Scientist: The target is an RNase H type-1 domain-containing protein from cotton, Gossypium.

Target sequence: MTHGEPLAGERTYLNTDGAVQMDSRAAVVGGVLRDKNGEWILGYNKYLGNCSILDAELWGILDGLKLIQRRGDAKVVIQSDSFEAVKAIHGSALKTSHSALIRRILRILSQENNWLLHYILREQNQSVDLIAKLTFGEMKIFN

Starting 70-residue minibinder: NILKIILDVLSGKASKKEFKKYKPVLVAVLKKAIGKNKKSAIFEAKEVIKAVKENKPELKEALKEIEKEQ

Predicted structure:
């Protein structure tokens, strides 16, 4: 292994999501931090306003990184359901990126030796999507 | 057990079918835990657990309505 594997009991998982509503074009972000057993520790959400869906995904990652950095989590797996965002961040590690968001994300990741960014399926990220959408405050009960 | 259902959904242990079925209850709990109309919020698991416990009878009624509609 080229870098340390997470130790049992110390690894946490940060799932992030960014979303844009078509009717309002408002962007929101959400995230959930879980312990090694998958038990939820905390969640967050934030209203962004107008931005692209890629930027919303990048903001979701950046806000989550800042939160876990402030918490002091040592070993974190960051999970995003945006293949485009993950690919852009990983690709920019090999060359200079024009995106300020990507450069900020890379700066934080470079400061943290045991933080890994992974792609996951959208179907594995449904609760984070719900958390992000709660930023608009309105709820309708559905079946 | 409503608390277990909510915690399973939040922890990602629930199936896709269960998530869709209990989504309205989850939304109601999160709204209570983080307040209305917030543009930015950070909330801990203990706040969600407290909200479930404080609103358990109301959430049970909501769950019964969902199950009646099949």
């Amino acid at each position: 292994m080229t870098h340390g594997e997470p130790l049992a009991g110390e690894r946490t998982y940060l799932n992030t999501d960014g979303a844009v509503q078509m009717d309002s074009r408002a962007a929101v972000v959400g995230g959930v931090l879980r312990d090694k057993n998958g038990e939820w520790i905390l969640g967050y959400n934030k209203y962004l306003g107008n931005c692209s869906i890629l930027d919303a995904e990048l903001w979701g990652i950046l806000d989550g990184l800042k939160l876990i950095q402030r918490r002091g989590d040592a070993k974190v797996v960051i999970q995003s359901d945006s293949f485009e965002a993950v690919k852009a961040i990983h690709g920019s590690a090999l060359k200079t990126s024009h995106s300020a968001l990507i450069r900020r994300i890379l700066r934080i990741l470079s400061q943290e030796n045991n933080w890994l960014l992974h792609y996951i399926l959208r179907e594995q990220n449904q609760s984070v999507d719900l958390i992000a959408k709660l930023t608009f405050g309105e709820m309708k009960i559905f079946n | 057990n409503i608390l277990k259902i909510i915690l399973d959904v939040l922890s990602g242990k629930a199936s896709k079918k269960e998530f869709k079925k209990y989504k309205p209850v989850l939304v109601a709990v999160l709204k209570k835990a983080i307040g209305k109309n917030k543009k930015s919020a950070i909330f801990e698991a203990k706040e969600v657990i407290k909200a479930v416990k404080e609103n358990k009878p109301e959430l049970k009624e909501a769950l019964k309505e969902i199950e009646k509609e099949q």

Where do they meet?

Colleague: The binder's strand pairs with the target's along Ile41 to Tyr47, while its helices cover target Trp40 and a helical face bearing Leu130 and Leu134. All structures and binding outcomes here are computed, not measured. The best design so far is our reference.

Scientist: Should I expect p.Val27Trp + p.Val48Thr + p.Glu69Asn in the binder to change binding?

Colleague: Yes, it is predicted to be far worse, with no reliable bound structure. Val27 rests against target Leu130 and Leu134, where tryptophan may be too bulky, and threonine adds polarity beside target Trp40.

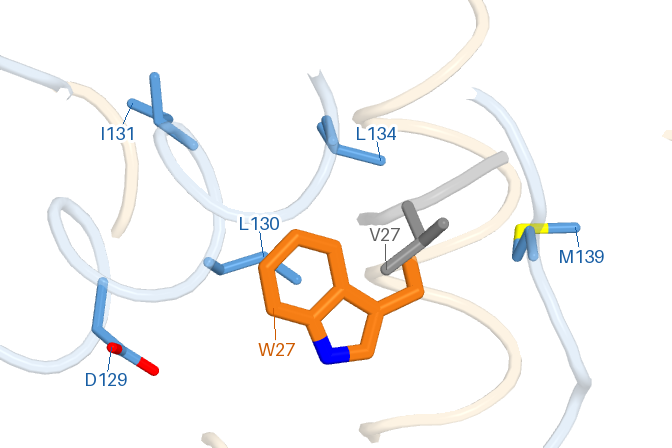
Binder p.Val27Trp overlaid on the reference pose near target Leu130 and Leu134, with the old side chain gray, the new orange and target residues blue. Here and below, any dashes link polar atoms that lie close in one sampled model; a bond that most other predictions lack is treated as absent in the text.

Scientist: Is p.Lys16Arg + p.Phe19Ile + p.Lys23Asn + p.Phe43Val beneficial, detrimental or neutral?

Colleague: Strongly detrimental in the prediction, and the placement becomes uncertain. Phe19 covers target Gln126, Ser127 and Leu130, while Phe43 reaches target Trp40, Tyr44 and Ile131. Smaller side chains may leave gaps.

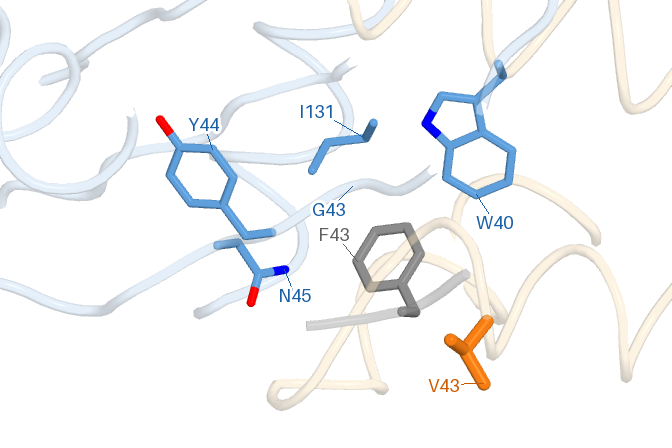
Binder p.Phe43Val overlaid near target Trp40, Tyr44 and Ile131.

Scientist: Is it true that p.Leu10Val + p.Ser40Pro + p.Glu69Leu binds more poorly than the reference?

Colleague: Yes, far more poorly by prediction, with no dependable docking. Valine may fall short of target Trp40, which Leu10 touches, and proline could distort the binder's strand beside target Lys46.

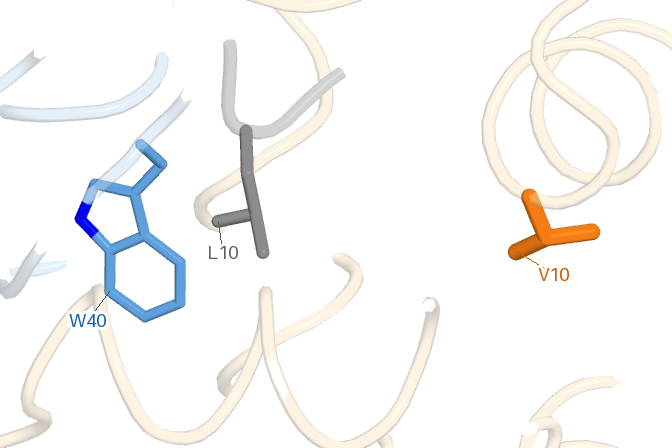
Binder p.Leu10Val overlaid near target Trp40.

Scientist: Would p.Ile34Gln + p.Ala41Gly leave binding intact?

Colleague: No, it is predicted to weaken. Gln34 hydrogen-bonds to target Asn45, which isoleucine only grazes, and Gly41 keeps alanine's backbone bonds to that residue. These contacts don't explain the decline.

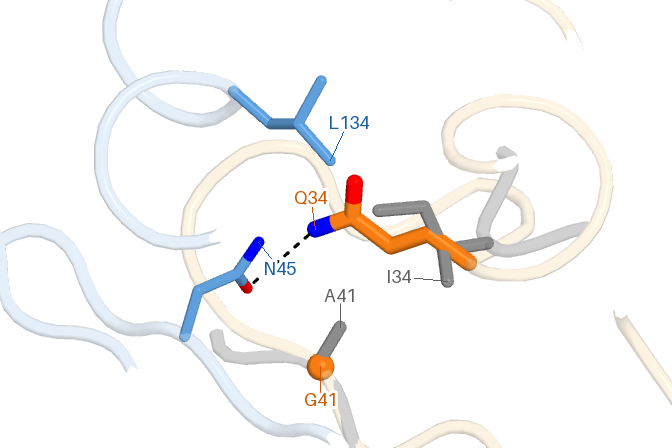
Binder p.Ala41Gly and p.Ile34Gln near target Asn45 and Leu134.

Scientist: Which label fits p.Ala28Lys + p.Ile34Gln?

Colleague: Beneficial, the prediction says, so this becomes the reference. Gln34 again bonds to target Asn45, and now also lies against target Leu134, plausibly suiting a spot with both polar and oily neighbors. Position 28 makes no steady contact either way, though lysine could still contribute.

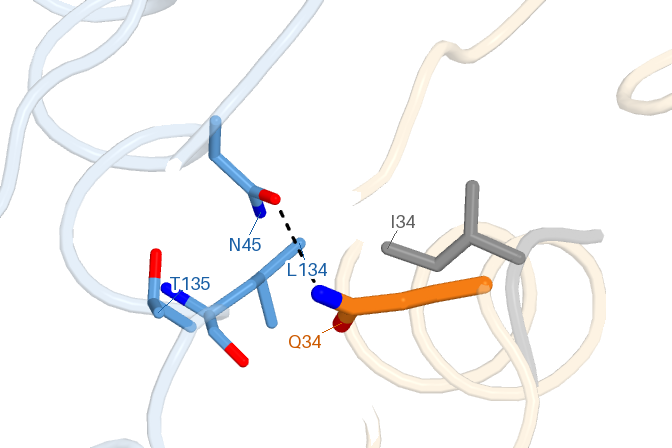
Binder p.Ile34Gln near target Asn45, Leu134 and Thr135.

Scientist: Does p.Leu26Ile + p.Phe43Ser bind less well?

Colleague: Yes, much less well in the model, which cannot place it reliably. Serine is probably too small and polar to replace Phe43 against target Trp40 and Ile131. Isoleucine may also fit target Leu130 differently from Leu26.

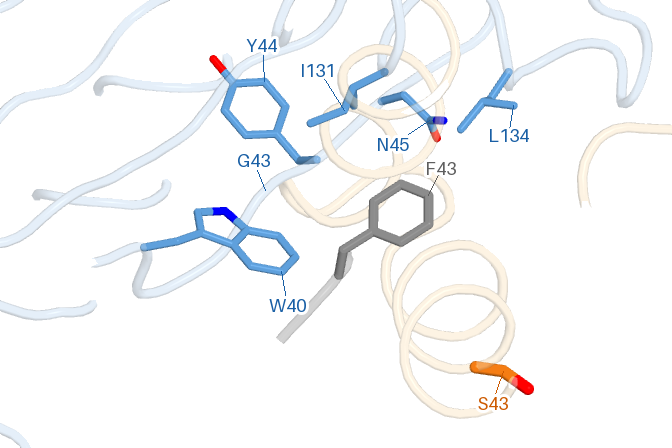
Binder p.Phe43Ser overlaid near target Trp40, Asn45 and Ile131.

Scientist: Should I expect a change from p.Leu7Phe + p.Lys16Ser + p.Ala41Gly + p.Ala51Leu?

Colleague: Yes, a predicted improvement, and all are carried forward. Phe7 sits against target Trp40 and Ser16 hydrogen-bonds to target Gln126, where their predecessors only brushed past. Gly41 keeps its backbone bonds, and Leu51 has no steady contact. Binder Leu30 gains target Ile131, while binder Lys31 loses target Leu134 and Gly137. The aromatic contact and new bond may help, but neither is isolated.

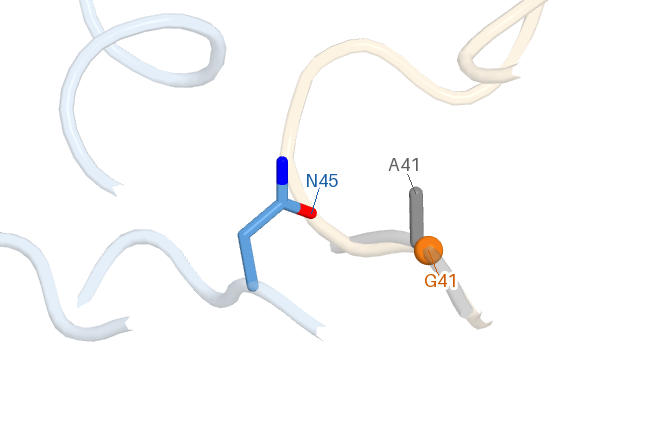
Binder p.Ala41Gly beside target Asn45.

Scientist: How would you label p.Val9His + p.Leu30Met + p.Leu59Ile?

Colleague: Beneficial by prediction, making it the new reference. Met30 keeps target Leu130 and Leu134 but gives up Ile131, and binder Lys23 slips from Leu130. His9, like valine, only skims target Ser127, and Ile59 makes no steady contact. The gain isn't evident from these contacts.

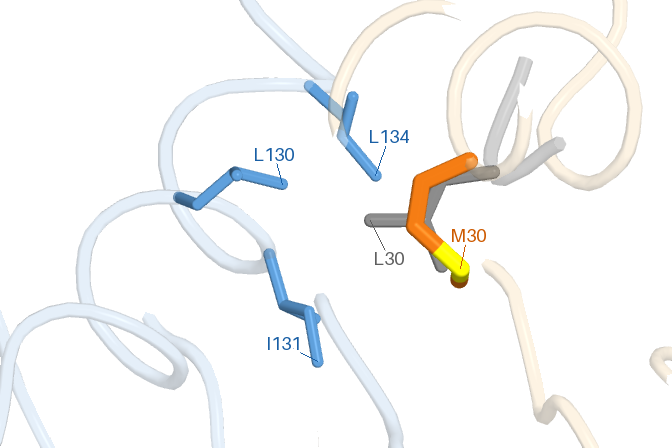
Binder p.Leu30Met near target Leu130, Ile131 and Leu134.

Scientist: Is p.Leu10Phe + p.Phe19Leu + p.Lys39Asn + p.Phe43Met a poorer binder?

Colleague: Yes, it is predicted to be. Phe10 adds target Ile131, and Asn39 preserves the pairing with target Tyr47. But Leu19 loses target Gln126 and Ser127 and scarcely reaches Leu130, while Met43 keeps its backbone bond yet rests only on target Tyr44. Losing both rings may outweigh the gains.

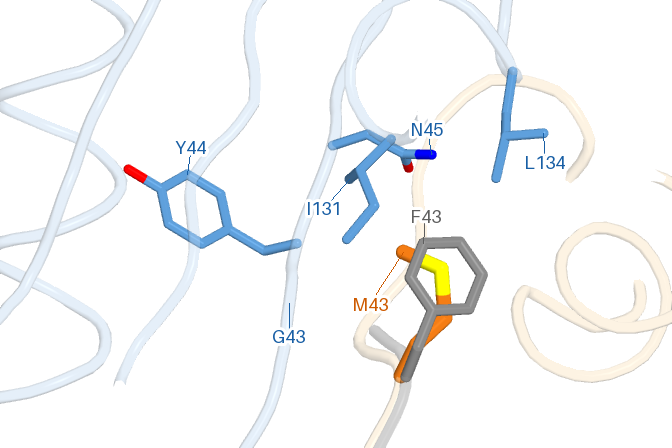
Binder p.Phe43Met near target Gly43, Tyr44 and Asn45.

Scientist: Would binding change with p.Gly12Gln + p.Lys13Thr + p.Met30Ile + p.Phe43Gln?

Colleague: It is predicted to fall sharply, leaving no trustworthy complex. Threonine cannot form Lys13's salt bridge to target Glu39, and glutamine replaces Phe43's ring over the target strand with a polar group. Either could matter.

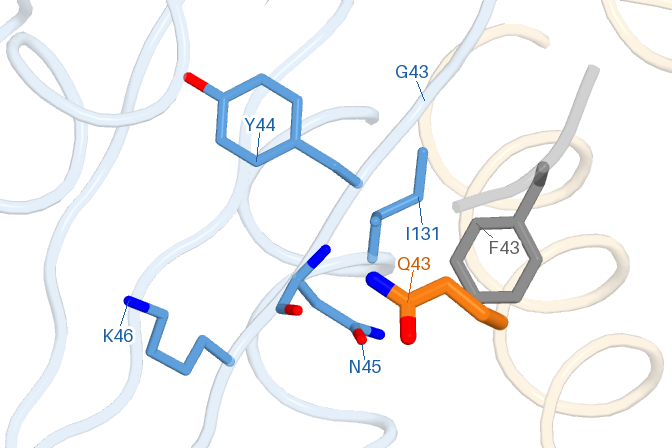
Binder p.Phe43Gln overlaid near target Gly43, Tyr44 and Asn45.

Scientist: Is p.Gln34Gly + p.Gly41Ser beneficial, detrimental or neutral?

Colleague: Markedly detrimental, as modelled. Ser41 keeps the backbone bonds, but Gly34 loses target Asn45 and Leu134, and glycine may loosen the helix. Despite new contacts from the binder's first helix, Ser16 and Phe19 both let go of target Gln126, suggesting a shifted fit.

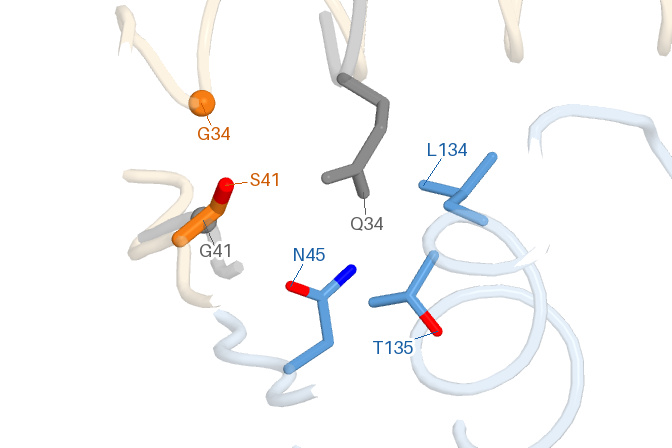
Binder p.Gly41Ser and p.Gln34Gly near target Asn45 and Leu134.

Scientist: Would I be right that p.Ser11Leu + p.Lys23Met + p.Gln34Ser binds more weakly?

Colleague: Yes, far more weakly by prediction, with an uncertain placement. Leucine lacks the hydroxyl that Ser11 offers target Trp40's backbone, and Ser34 is probably too short to span target Asn45 and Leu134.

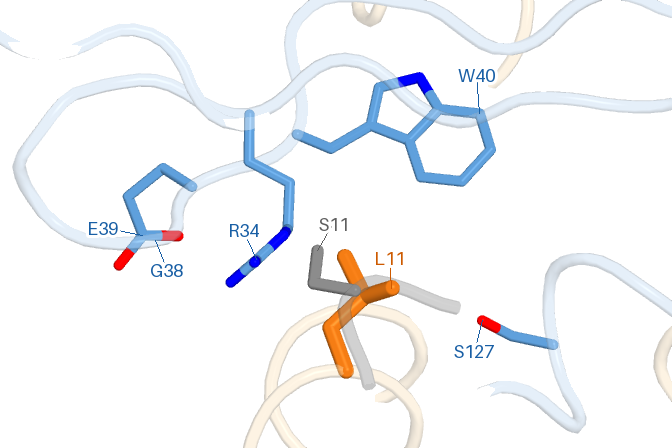
Binder p.Ser11Leu overlaid near target Arg34, Glu39 and Trp40.

Scientist: Should p.Phe7Trp + p.Ser16Asn + p.Leu26Arg + p.Glu44Gln leave binding intact?

Colleague: No, expect a large drop, and no convincing bound model. Arginine brings charge to Leu26's oily contact with target Leu130. Trp7 might crowd target Trp40, and Asn16 might miss serine's bond to target Gln126.

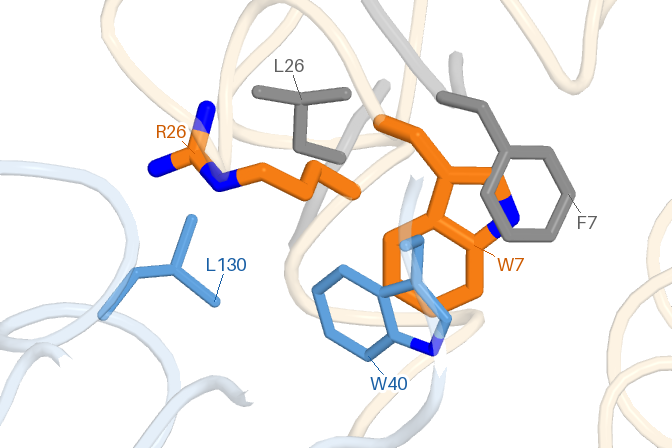
Binder p.Leu26Arg and p.Phe7Trp overlaid near target Leu130 and Trp40.

Scientist: What label goes with p.Leu10Phe + p.Lys31Glu + p.Glu44Phe?

Colleague: Heavily detrimental in the prediction, without a settled pose. Lys31 lies against target Glu138, which could repel glutamate. Glu44 hardly contacts the target, and Phe10 docks in an earlier design, so the cause remains uncertain.

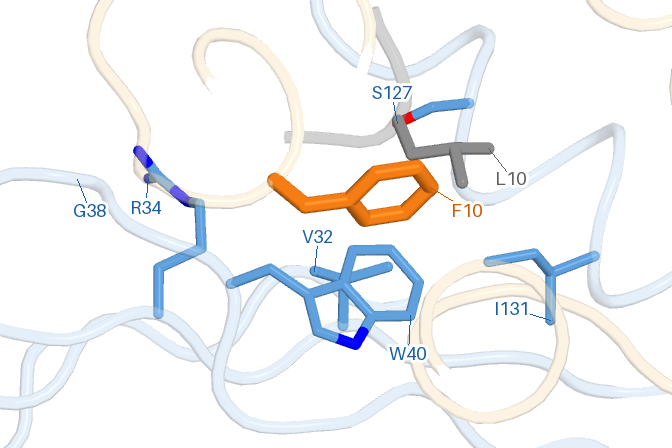
Binder p.Leu10Phe overlaid near target Trp40, Ser127 and Ile131.

Scientist: Is p.Leu10Ala + p.Lys13Glu + p.Phe19Glu + p.Glu44Lys weaker than the reference?

Colleague: Yes, it is predicted to be much weaker, and no arrangement is dependable. Alanine likely uncovers target Trp40, Glu13 turns the salt bridge with target Glu39 into a like-charge pairing, and Glu19 puts charge where a ring covers target Leu130.

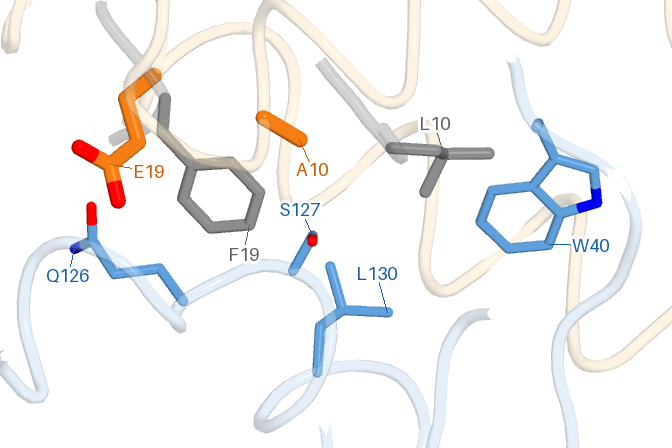
Binder p.Phe19Glu and p.Leu10Ala overlaid near target Trp40, Gln126 and Leu130.

Scientist: Should I expect p.Phe7Val + p.Phe43Val + p.Ala45Leu to change binding?

Colleague: Yes, greatly for the worse, as computed. Val7 loses target Trp40. Val43 touches it instead but leaves target Tyr44 and Asn45, and binder Asp8 comes close to the like-charged target Glu39. Positions 43 and 45 keep their backbone bonds, suggesting that strand pairing alone is not enough.

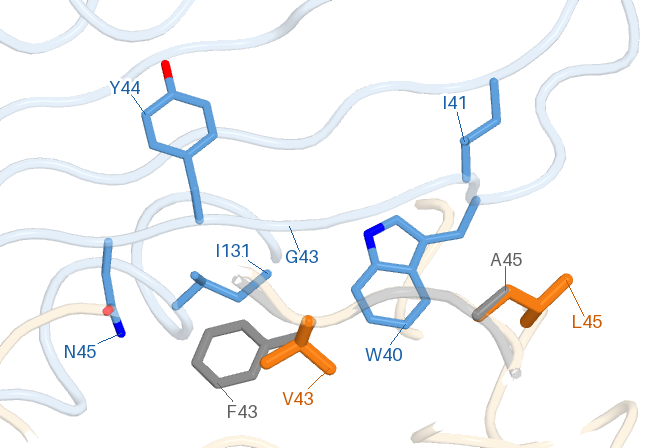
Binder p.Phe43Val and p.Ala45Leu near target Trp40, Ile41 and Tyr44.

Scientist: Which design is best overall?

Colleague: The one combining p.Leu7Phe + p.Val9His + p.Lys16Ser + p.Ala28Lys + p.Leu30Met + p.Ile34Gln + p.Ala41Gly + p.Ala51Leu + p.Leu59Ile. It is predicted to bind far better than the start, with a confidently modelled interface.

Final sequence: NILKIIFDHLSGKASSKEFKKYKPVLVKVMKKAQGKNKKSGIFEAKEVIKLVKENKPEIKEALKEIEKEQ

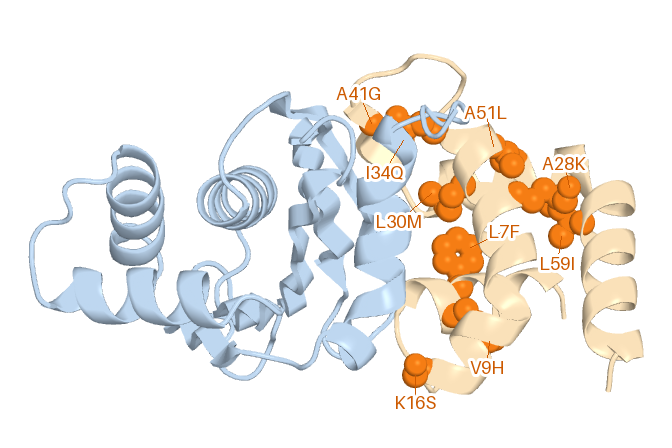
The final complex, with the target pale blue, the binder pale orange and side chains that differ from the start as orange spheres.

Scientist: So what does this target want?

Colleague: The predictions favor backbone pairing through binder positions 39, 41, 43 and 45, with phenylalanine at 43 covering the target strand. Target Trp40 suits sizeable nonpolar partners, binder Phe7 and Leu10. The target's Leu130 and Leu134 face suits binder Phe19, Leu26, Val27 and Met30. Around these, binder Ser11, Ser16 and Gln34 supply hydrogen bonds, while Lys13 and Lys31 face target glutamates.

Mutations come in groups here, so individual roles are inferences. Still, the predictions argue against replacing the binder's rings at 19 and 43, shortening Gln34, putting proline in its strand, or placing charge against target Leu130 or acids near target Glu39 and Glu138.